Target, a DUF2267 domain-containing protein from a Planctomycetaceae bacterium: MKATEIHERFAKAVGILVEEPGGIKDRLMIAFISQLSEIPVPVDLPEPFAAEFDSISFEIDSDGRRGDEGTVSKELKNISTDEASRIARRIYGLFLAMNNLQEFAVCT

Starting nanobody, numbered sequentially along the chain: EVQLVESGGGVVQPGGSLRLSCVASRINIKGRPLAWYRQTPGNQRDWLATITPGGKKFYADSVKGRFTVSRDNAKNTVYLQMNSLRPEDTALYYCRDLTNSYWGQGTLVTVSS

A model of the two together, with the target as the first chain:
């Protein structure tokens, strides 16, 4: 999967986190399932961004990474809203980091 | 204008089955994640299931093992197969496009003896 497509998926995930009604756990679930869950692991990003994405993916949906079905709701039931907010901030931080990679590419 | 049209709702006995359909027009569901929700009167809409563009499926705990989401991109249609229905499944069922947040008008499912 190309880095530009991965970046676009992150942009859409961040959009859902901002726009979707409901609590942060529901918003995180929808954002991950709809936009990020099909990004293959190991992800084709430079380190340390690849490791960060792989860690986020495992925290949200360890069962679903190996098959056609996931159980993201189980993992989210067991974490606090504060933990869910921290994961959402990590998604946003990775999105910003990818913007900086694109900025470097444009400058070359 | 974009439309999502749900159908297949009706009255069924407990333990019965129904298959809901959601036909999209003026958007192509290929490449779009689609979800099913339900709502009872006076309550918020509850997420039930999502199917990704690649066919990966996610379910709420309350319906996992009983409901199956599927898609047919050639027919521009998403399905919800509902088995082992319970009175608690009585609700208005909605289909939703998660890319642009389009909603259908809903199809009513009533589970009663």
């Amino acid at each position: 999967m190309k880095a530009t497509e991965i970046h676009e998926r992150f942009a859409k995930a961040v959009g859902i986190l901002v726009e979707e009604p409901g609590g942060i756990k529901d918003r995180l679930m929808i954002a991950f399932i709809s936009q990020l869950s099909e990004i293959p692991v190991p992800v084709d990003l430079p380190e340390p961004f690849a490791a960060e994405f792989d860690s986020i993916s495992f925290e949200i949906d360890s069962d679903g990474r190996r098959g056609d079905e996931g159980t993201v709701s189980k993992e989210l039931k067991n974490i606090s809203t504060d933990e869910a907010s921290r994961i959402a901030r990590r998604i946003y931080g990775l999105f910003l980091a990818m913007n900086n990679l694109q900025e470097f590419a444009v400058c070359t | 204008e974009v439309q999502l049209v749900e159908s297949g709702g009706g009255v069924v006995q407990p333990g019965g089955s129904l298959r809901l359909s959601c036909v999209a027009s003026r958007i192509n569901i290929k490449g779009r994640p689609l979800a099913w929700y339900r709502q009872t009167p006076g309550n918020q809409r509850d997420w039930l299931a999502t199917i990704t563009p690649g066919g990966k499926k996610f379910y709420a705990d309350s319906v996992k093992g009983r409901f199956t989401v599927s898609r047919d991109n050639a027919k521009n249609t998403v399905y919800l197969q509902m088995n082992s229905l319970r009175p608690e499944d009585t609700a208005l069922y909605y289909c939703r496009d998660l890319t642009n947040s389009y909603w259908g008008q809903g199809t009513l499912v009533t589970v009663s003896s």

All structures and binding effects here are model predictions, so experiments might show something different.

Q: Is Thr52Trp, in the binder's CDR2, expected to enhance or reduce affinity?

A: It is expected to reduce it. The binder finds no well-defined placement with either the small threonine or the bulky tryptophan, so contacts cannot explain the drop. The starting design remains the current lead.

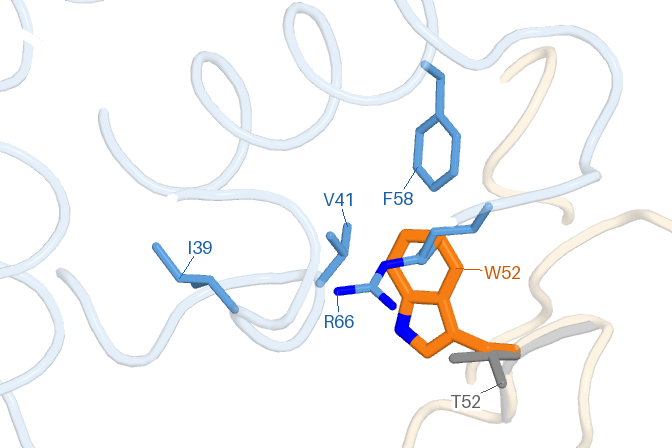
Thr52Trp near target Ile39, Val41, Phe58 and Arg66, with the old binder laid onto the new pose (old side chain gray, new orange, target residues blue). The close-ups each come from a single predicted structure, whose polar contacts are dashed; the text goes by what most predictions agree on, which may be fewer bonds.

Q: Could Thr99Asp, in CDR3, boost predicted binding?

A: Yes, it is predicted to boost it greatly. The previously uncertain complex takes a definite pose, with Asp99 lying against target Lys12, forming a salt bridge to it and hydrogen bonding to target Gln35. Both are helix residues, and a carboxylate suits them, offering a charge that threonine lacks. This variant becomes the current lead.

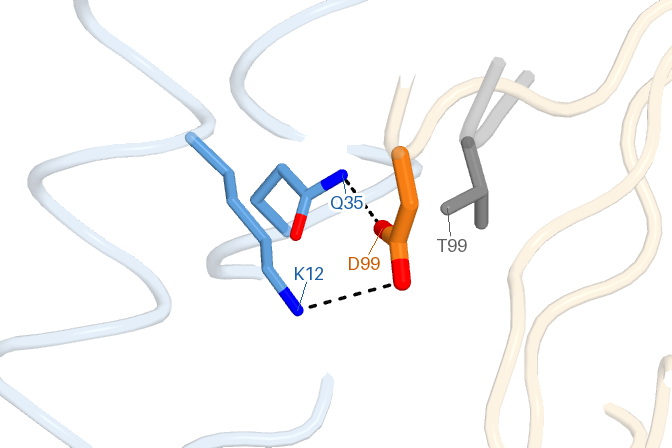
Thr99Asp with target Lys12 and Gln35.

Q: Is Thr52Gln likely to hurt the interaction?

A: Yes, it is predicted to hurt it. In the current lead, Thr52 rests against target loop residue Glu38 and hydrogen bonds to it. The longer glutamine bonds instead to target Ser37 and the Ile33 backbone, apparently a poor trade, and is not kept.

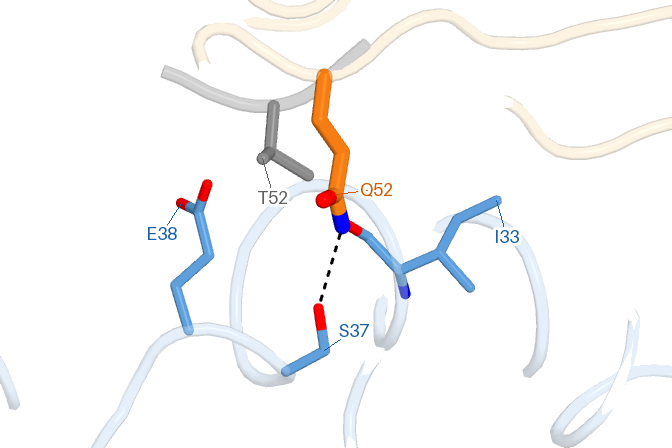
Thr52Gln with target Ile33, Ser37 and Glu38.

Q: Would I regret ordering Pro53Lys/Lys57Leu/Phe58Tyr/Asp99Ser, binding-wise?

A: Probably; predicted binding gets worse. Ser99 gives up the salt bridge to target Lys12 and only grazes Gln35, while Lys53 brings positive charge near target Arg9. Binder Tyr37 and Ser101 lose their hydrogen bonds to target Glu20 and Glu19. Leu57 and Tyr58 add contacts around target Gly70, but the set is dropped. The missing salt bridge is a plausible, unproven cause.

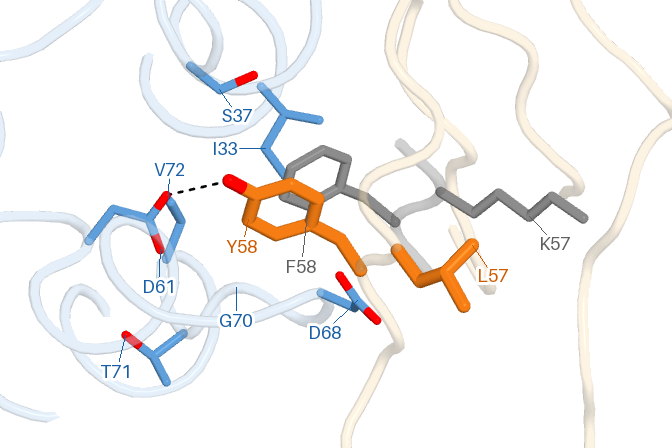
Phe58Tyr and Lys57Leu with target Ile33, Asp61, Asp68, Gly70 and Val72.

Q: Is Leu98Pro, in CDR3, expected to raise or lower affinity?

A: It is expected to do neither. Leu98 sits against target Ile30 and Ser34, whereas proline reaches only Ser34, and binder Asp99 loses its bond to target Gln35. These losses seem tolerable, but with nothing gained, leucine stays.

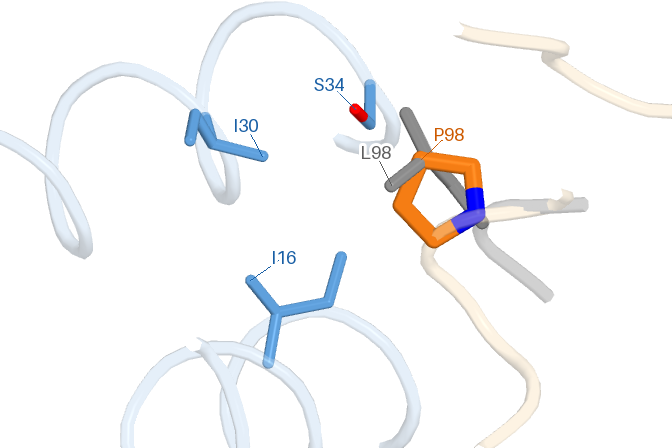
Leu98Pro with target Ile16, Ile30 and Ser34.

Q: Could Phe58Tyr alone strengthen predicted binding?

A: No, binding is expected to stay level. This CDR2 ring keeps its contact with target Ile33, exchanges Gly70 for Val72 and gains a hydrogen bond to target Asp61. The hydroxyl may merely trade bonds with water for a bond with protein. The current lead is unchanged.

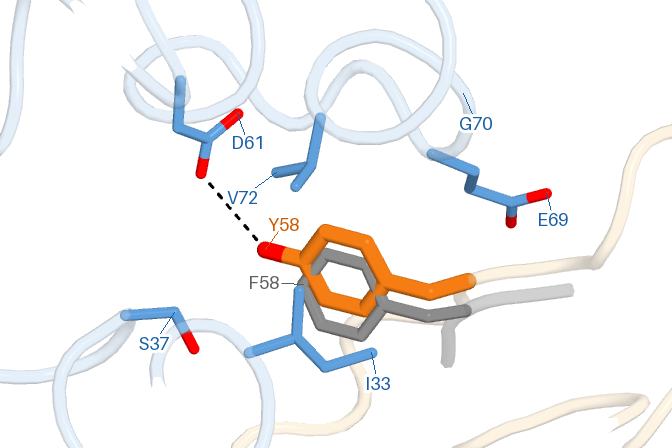
Phe58Tyr with target Ile33, Asp61, Gly70 and Val72.

Q: Is Thr50Pro/Gly54Ala/Phe58Asn/Arg96Gly likely to harm the interaction?

A: Yes, it is predicted to harm it badly, and the complex loses its defined pose. In the current lead, Thr50 and Phe58 cover target Ile33, the Gly54 backbone bonds to target Glu38, and Arg96 forms a salt bridge with target Glu20. With all of these mutated together, no single change can be blamed. None is kept.

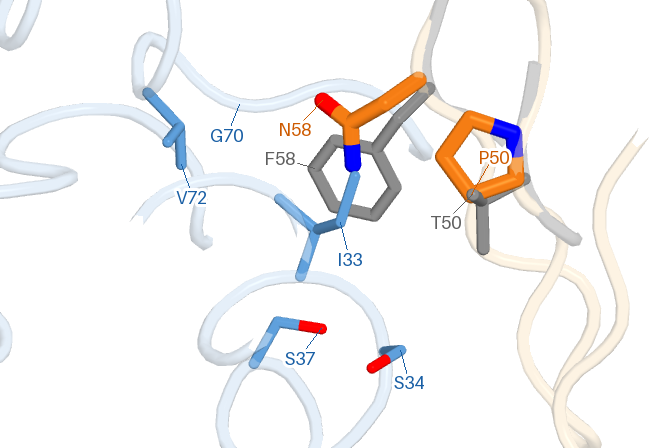
Phe58Asn and Thr50Pro near target Ile33, Ser34 and Gly70, with the variant laid onto the earlier design's pose.

Q: Is Pro33Tyr, in CDR1, an order I'd regret?

A: Probably; predicted binding gets much worse, with no reliable placement left. Binder Pro33 fits against Ser34 on the target helix. A large aromatic ring may not fit there, or the loop may need proline's rigidity. Proline stays.

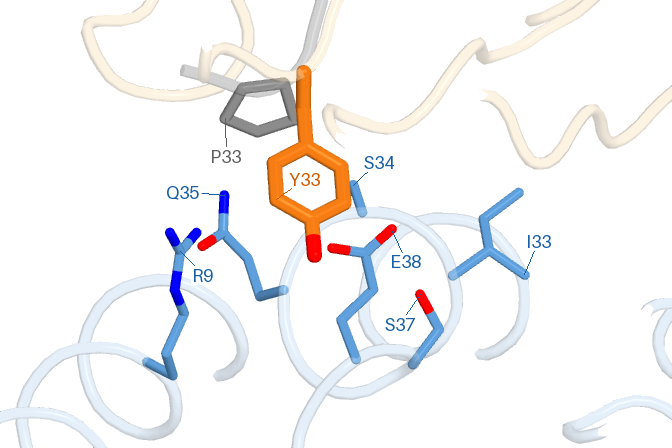
Pro33Tyr with target Arg9, Ile33, Ser34, Gln35 and Glu38.

Q: Is Thr50Ile/Gly54Lys/Lys56Gln/Phe58Tyr expected to enhance or reduce affinity?

A: It is expected to enhance it. Ile50 extends threonine's contact with target Ile33 to Ile30, a good hydrophobic match. Lys54 keeps the backbone bond to target Glu38 and now lies against that residue. Gln56 trades a bond to the target Ser37 backbone for contact with Arg66, and Tyr58 touches target Ile33, Thr71 and Val72. Binder Leu98 gains a backbone bond to target Gln35, though binder Trp47 and Lys57 lose contacts.

Since Phe58Tyr alone was neutral, the gain probably involves the other mutations. All four enter the current lead.

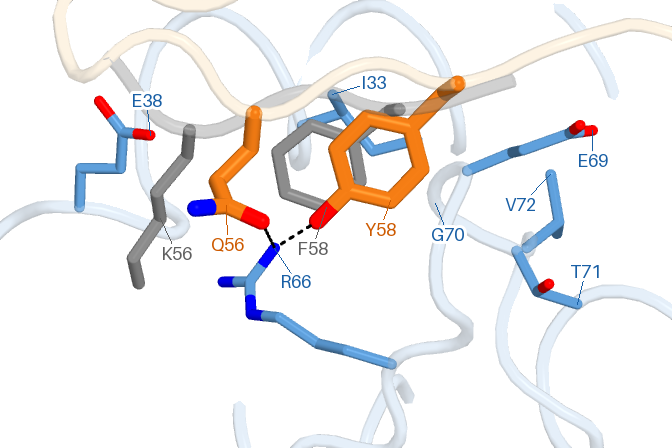
Phe58Tyr and Lys56Gln with target Ile33, Arg66, Thr71 and Val72.

Q: Could Ile50Phe/Lys54Arg/Gln56Leu/Tyr58Glu boost predicted binding?

A: No, it is predicted to weaken it. Phe50 still meets target Ile30 and Ile33, but Arg54 lacks the backbone bond to target Glu38, and Leu56 leaves target Arg66 for Ile33, Gly67 and Asp68. Glu58 hydrogen bonds to target Ser73 and the Gly70 backbone, yet places a charge beside hydrophobic Met29 and Ile33, which may be costly. The set is discarded.

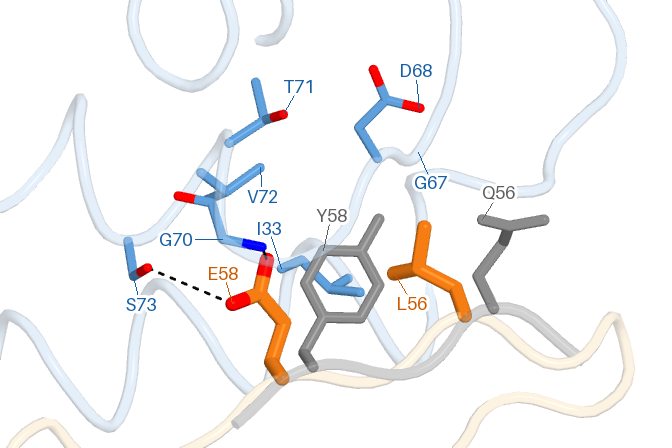
Tyr58Glu and Gln56Leu with target Ile33, Gly67, Asp68, Gly70 and Ser73.

Q: Is Lys54Asn likely to hurt the interaction?

A: No, the modelled interaction stays about the same. Asparagine preserves the packing and backbone bond with target Glu38 and adds a side-chain hydrogen bond to it. This suggests that position 54 does not need a positive charge. The current lead keeps lysine.

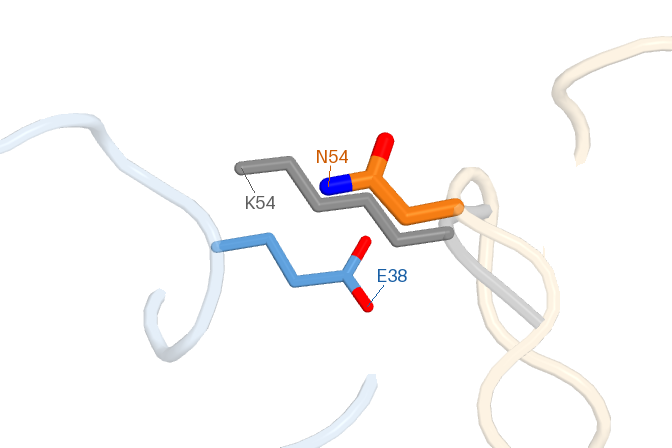
Lys54Asn with target Glu38.

Q: Would I regret ordering Ile50His/Pro53Lys/Lys54Glu/Tyr59Arg?

A: Probably; predicted binding weakens, and the pose shifts. The more polar His50 loses target Ile30, Lys53 approaches positive target Arg9 and Lys12, and Glu54 sets an acid against target Glu38. Any of these could offset the new bonds from Arg59 to target Thr71, Val72 and Lys74. None is carried forward.

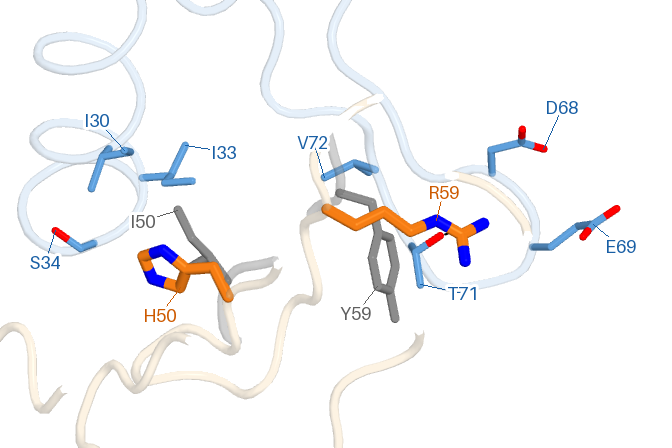
Tyr59Arg and Ile50His with target Ile30, Ile33, Ser34, Thr71 and Val72.

Q: Is Thr52Leu/Tyr58Leu/Arg96Lys/Asp99Tyr expected to raise or lower affinity?

A: It is expected to lower it sharply. Lys96 preserves the salt bridge to target Glu20, but Tyr99 only leans on target Lys12, without the charge pairing or the Gln35 bond. Leu52 cannot hydrogen bond to target Glu38 through its side chain, and Leu58 retains only target Ile33. The lost polar pairings probably contribute, and the current lead stands.

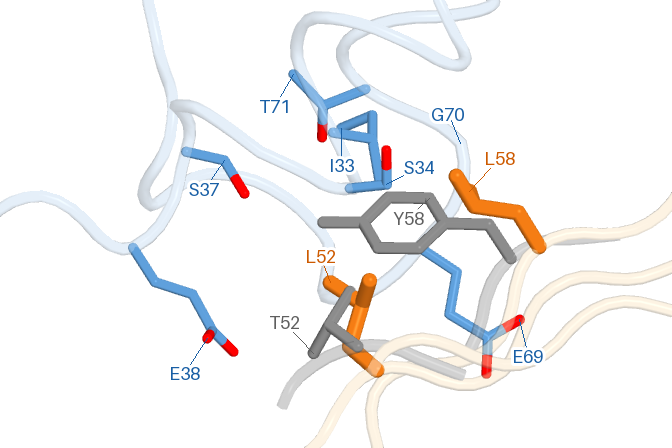
Tyr58Leu and Thr52Leu with target Ile33, Glu38 and Thr71.

Q: Could Pro53Arg, in CDR2, boost predicted binding?

A: Yes, it is expected to. Proline only brushes target Ser34 and Glu38, whereas arginine lies along target Arg9 and hydrogen bonds to Gln35. These gains apparently outweigh the like charges of target Arg9 and Lys12 nearby. Lysine at 53 lacked the Gln35 bond, although it appeared only alongside other mutations. Arg53 joins the current lead.

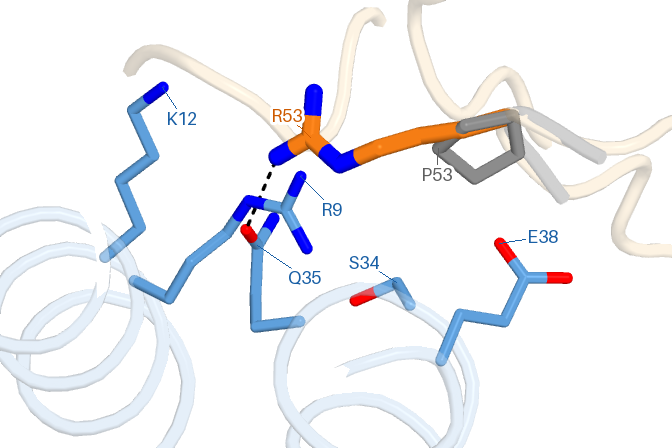
Pro53Arg with target Arg9, Lys12, Ser34, Gln35 and Glu38.

Q: Is Pro33Glu/Ile50Val/Lys54Arg/Leu98Val likely to damage the interaction?

A: Yes, the predicted damage is severe, and no dependable pose remains. The valines shorten side chains that both reached target Ile30, Arg54 alters a contact with target Glu38, and Glu33 replaces the proline against target Ser34. The earlier Pro33Tyr result makes that proline a suspect, but its role is not isolated here. The variant is dropped.

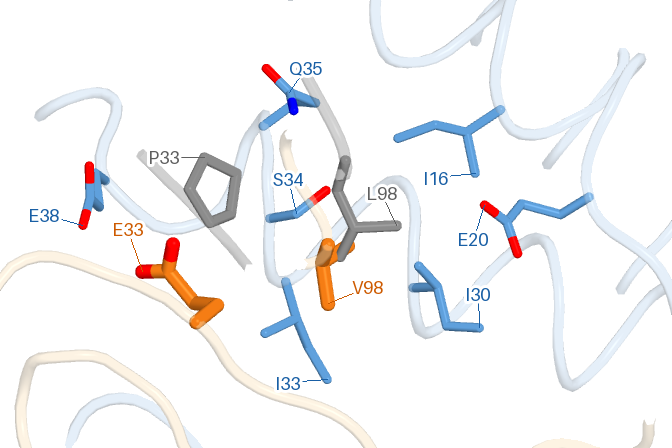
Leu98Val and Pro33Glu with target Ile30, Ile33, Ser34 and Gln35.

Q: Is Tyr59Lys something I'd regret ordering?

A: Not really; predicted binding is essentially unchanged. This CDR2 tyrosine hardly reaches target Gly70, and lysine makes no lasting contact, suggesting a peripheral position. Binder Arg53 gains a backbone bond to target Glu38, while binder Lys64 loses its bond to the target Gly70 backbone. Tyrosine stays.

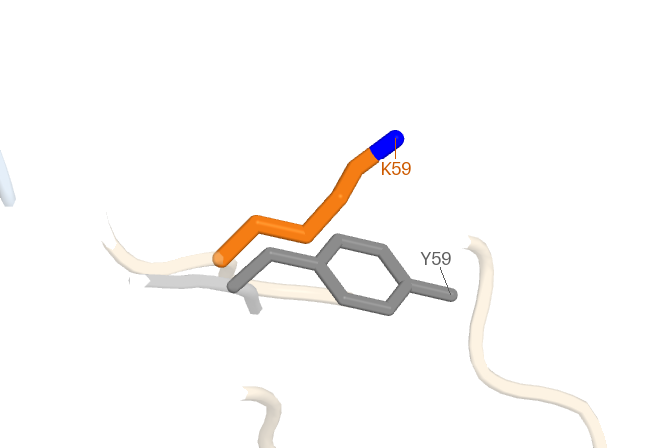
Tyr59Lys, with no target residue close enough to be drawn.

Q: Is Ile50Ala/Lys54Ser/Tyr58Trp/Asp99Thr expected to enhance or reduce affinity?

A: It is expected to reduce it greatly, and the pose moves. Ala50 scarcely reaches target Ile33, Thr99 forfeits the salt bridge to target Lys12, and binder Arg53 loses its hold on target Arg9 and Gln35. Ser54 still bonds to target Glu38, and Trp58 meets target Met29, Phe32 and Ile33. Undoing the helpful Thr99Asp probably explains part of the loss. The set is not kept.

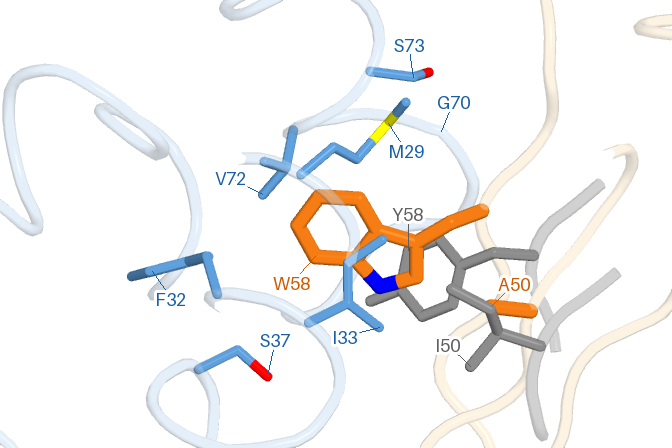
Tyr58Trp and Ile50Ala with target Met29, Phe32 and Ile33.

The best design overall carries Thr50Ile/Pro53Arg/Gly54Lys/Lys56Gln/Phe58Tyr/Thr99Asp. It has a well-defined modelled interface and is predicted to bind far better than the start.

Final sequence: EVQLVESGGGVVQPGGSLRLSCVASRINIKGRPLAWYRQTPGNQRDWLAIITRKGQKYYADSVKGRFTVSRDNAKNTVYLQMNSLRPEDTALYYCRDLDNSYWGQGTLVTVSS

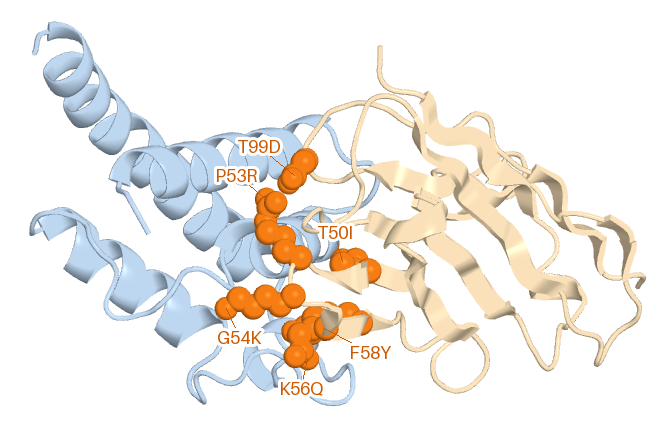
The whole final complex, with the target pale blue, the binder pale orange and side chains that differ from the start as orange spheres.

For this target, the predictions favor a hydrophobic center with matched polar contacts around it. Single mutations give the clearest support to binder Asp99 facing target Lys12 and Gln35, Arg53 reaching target Arg9 and Gln35, a short hydroxyl-bearing Thr52 at target Glu38, and compact Pro33 against target Ser34.

The modelled contacts also favor nonpolar Trp47, Ile50 and Leu98 over the target's helical patch of Met29, Ile30 and Ile33, an aromatic ring at binder 58, and binder Arg96 and Tyr37 paired with target Glu20. Binder 54 accepts lysine or asparagine, both keeping a backbone bond to target Glu38, and 59 tolerates lysine.

The predictions argue against removing the acid at binder 99, enlarging 52 or replacing Pro33. Less certainly, since the evidence comes from combined mutations, they disfavor shrinking Ile50 or putting a charge at binder 58. An extra hydrogen bond alone is no assurance of better predicted binding.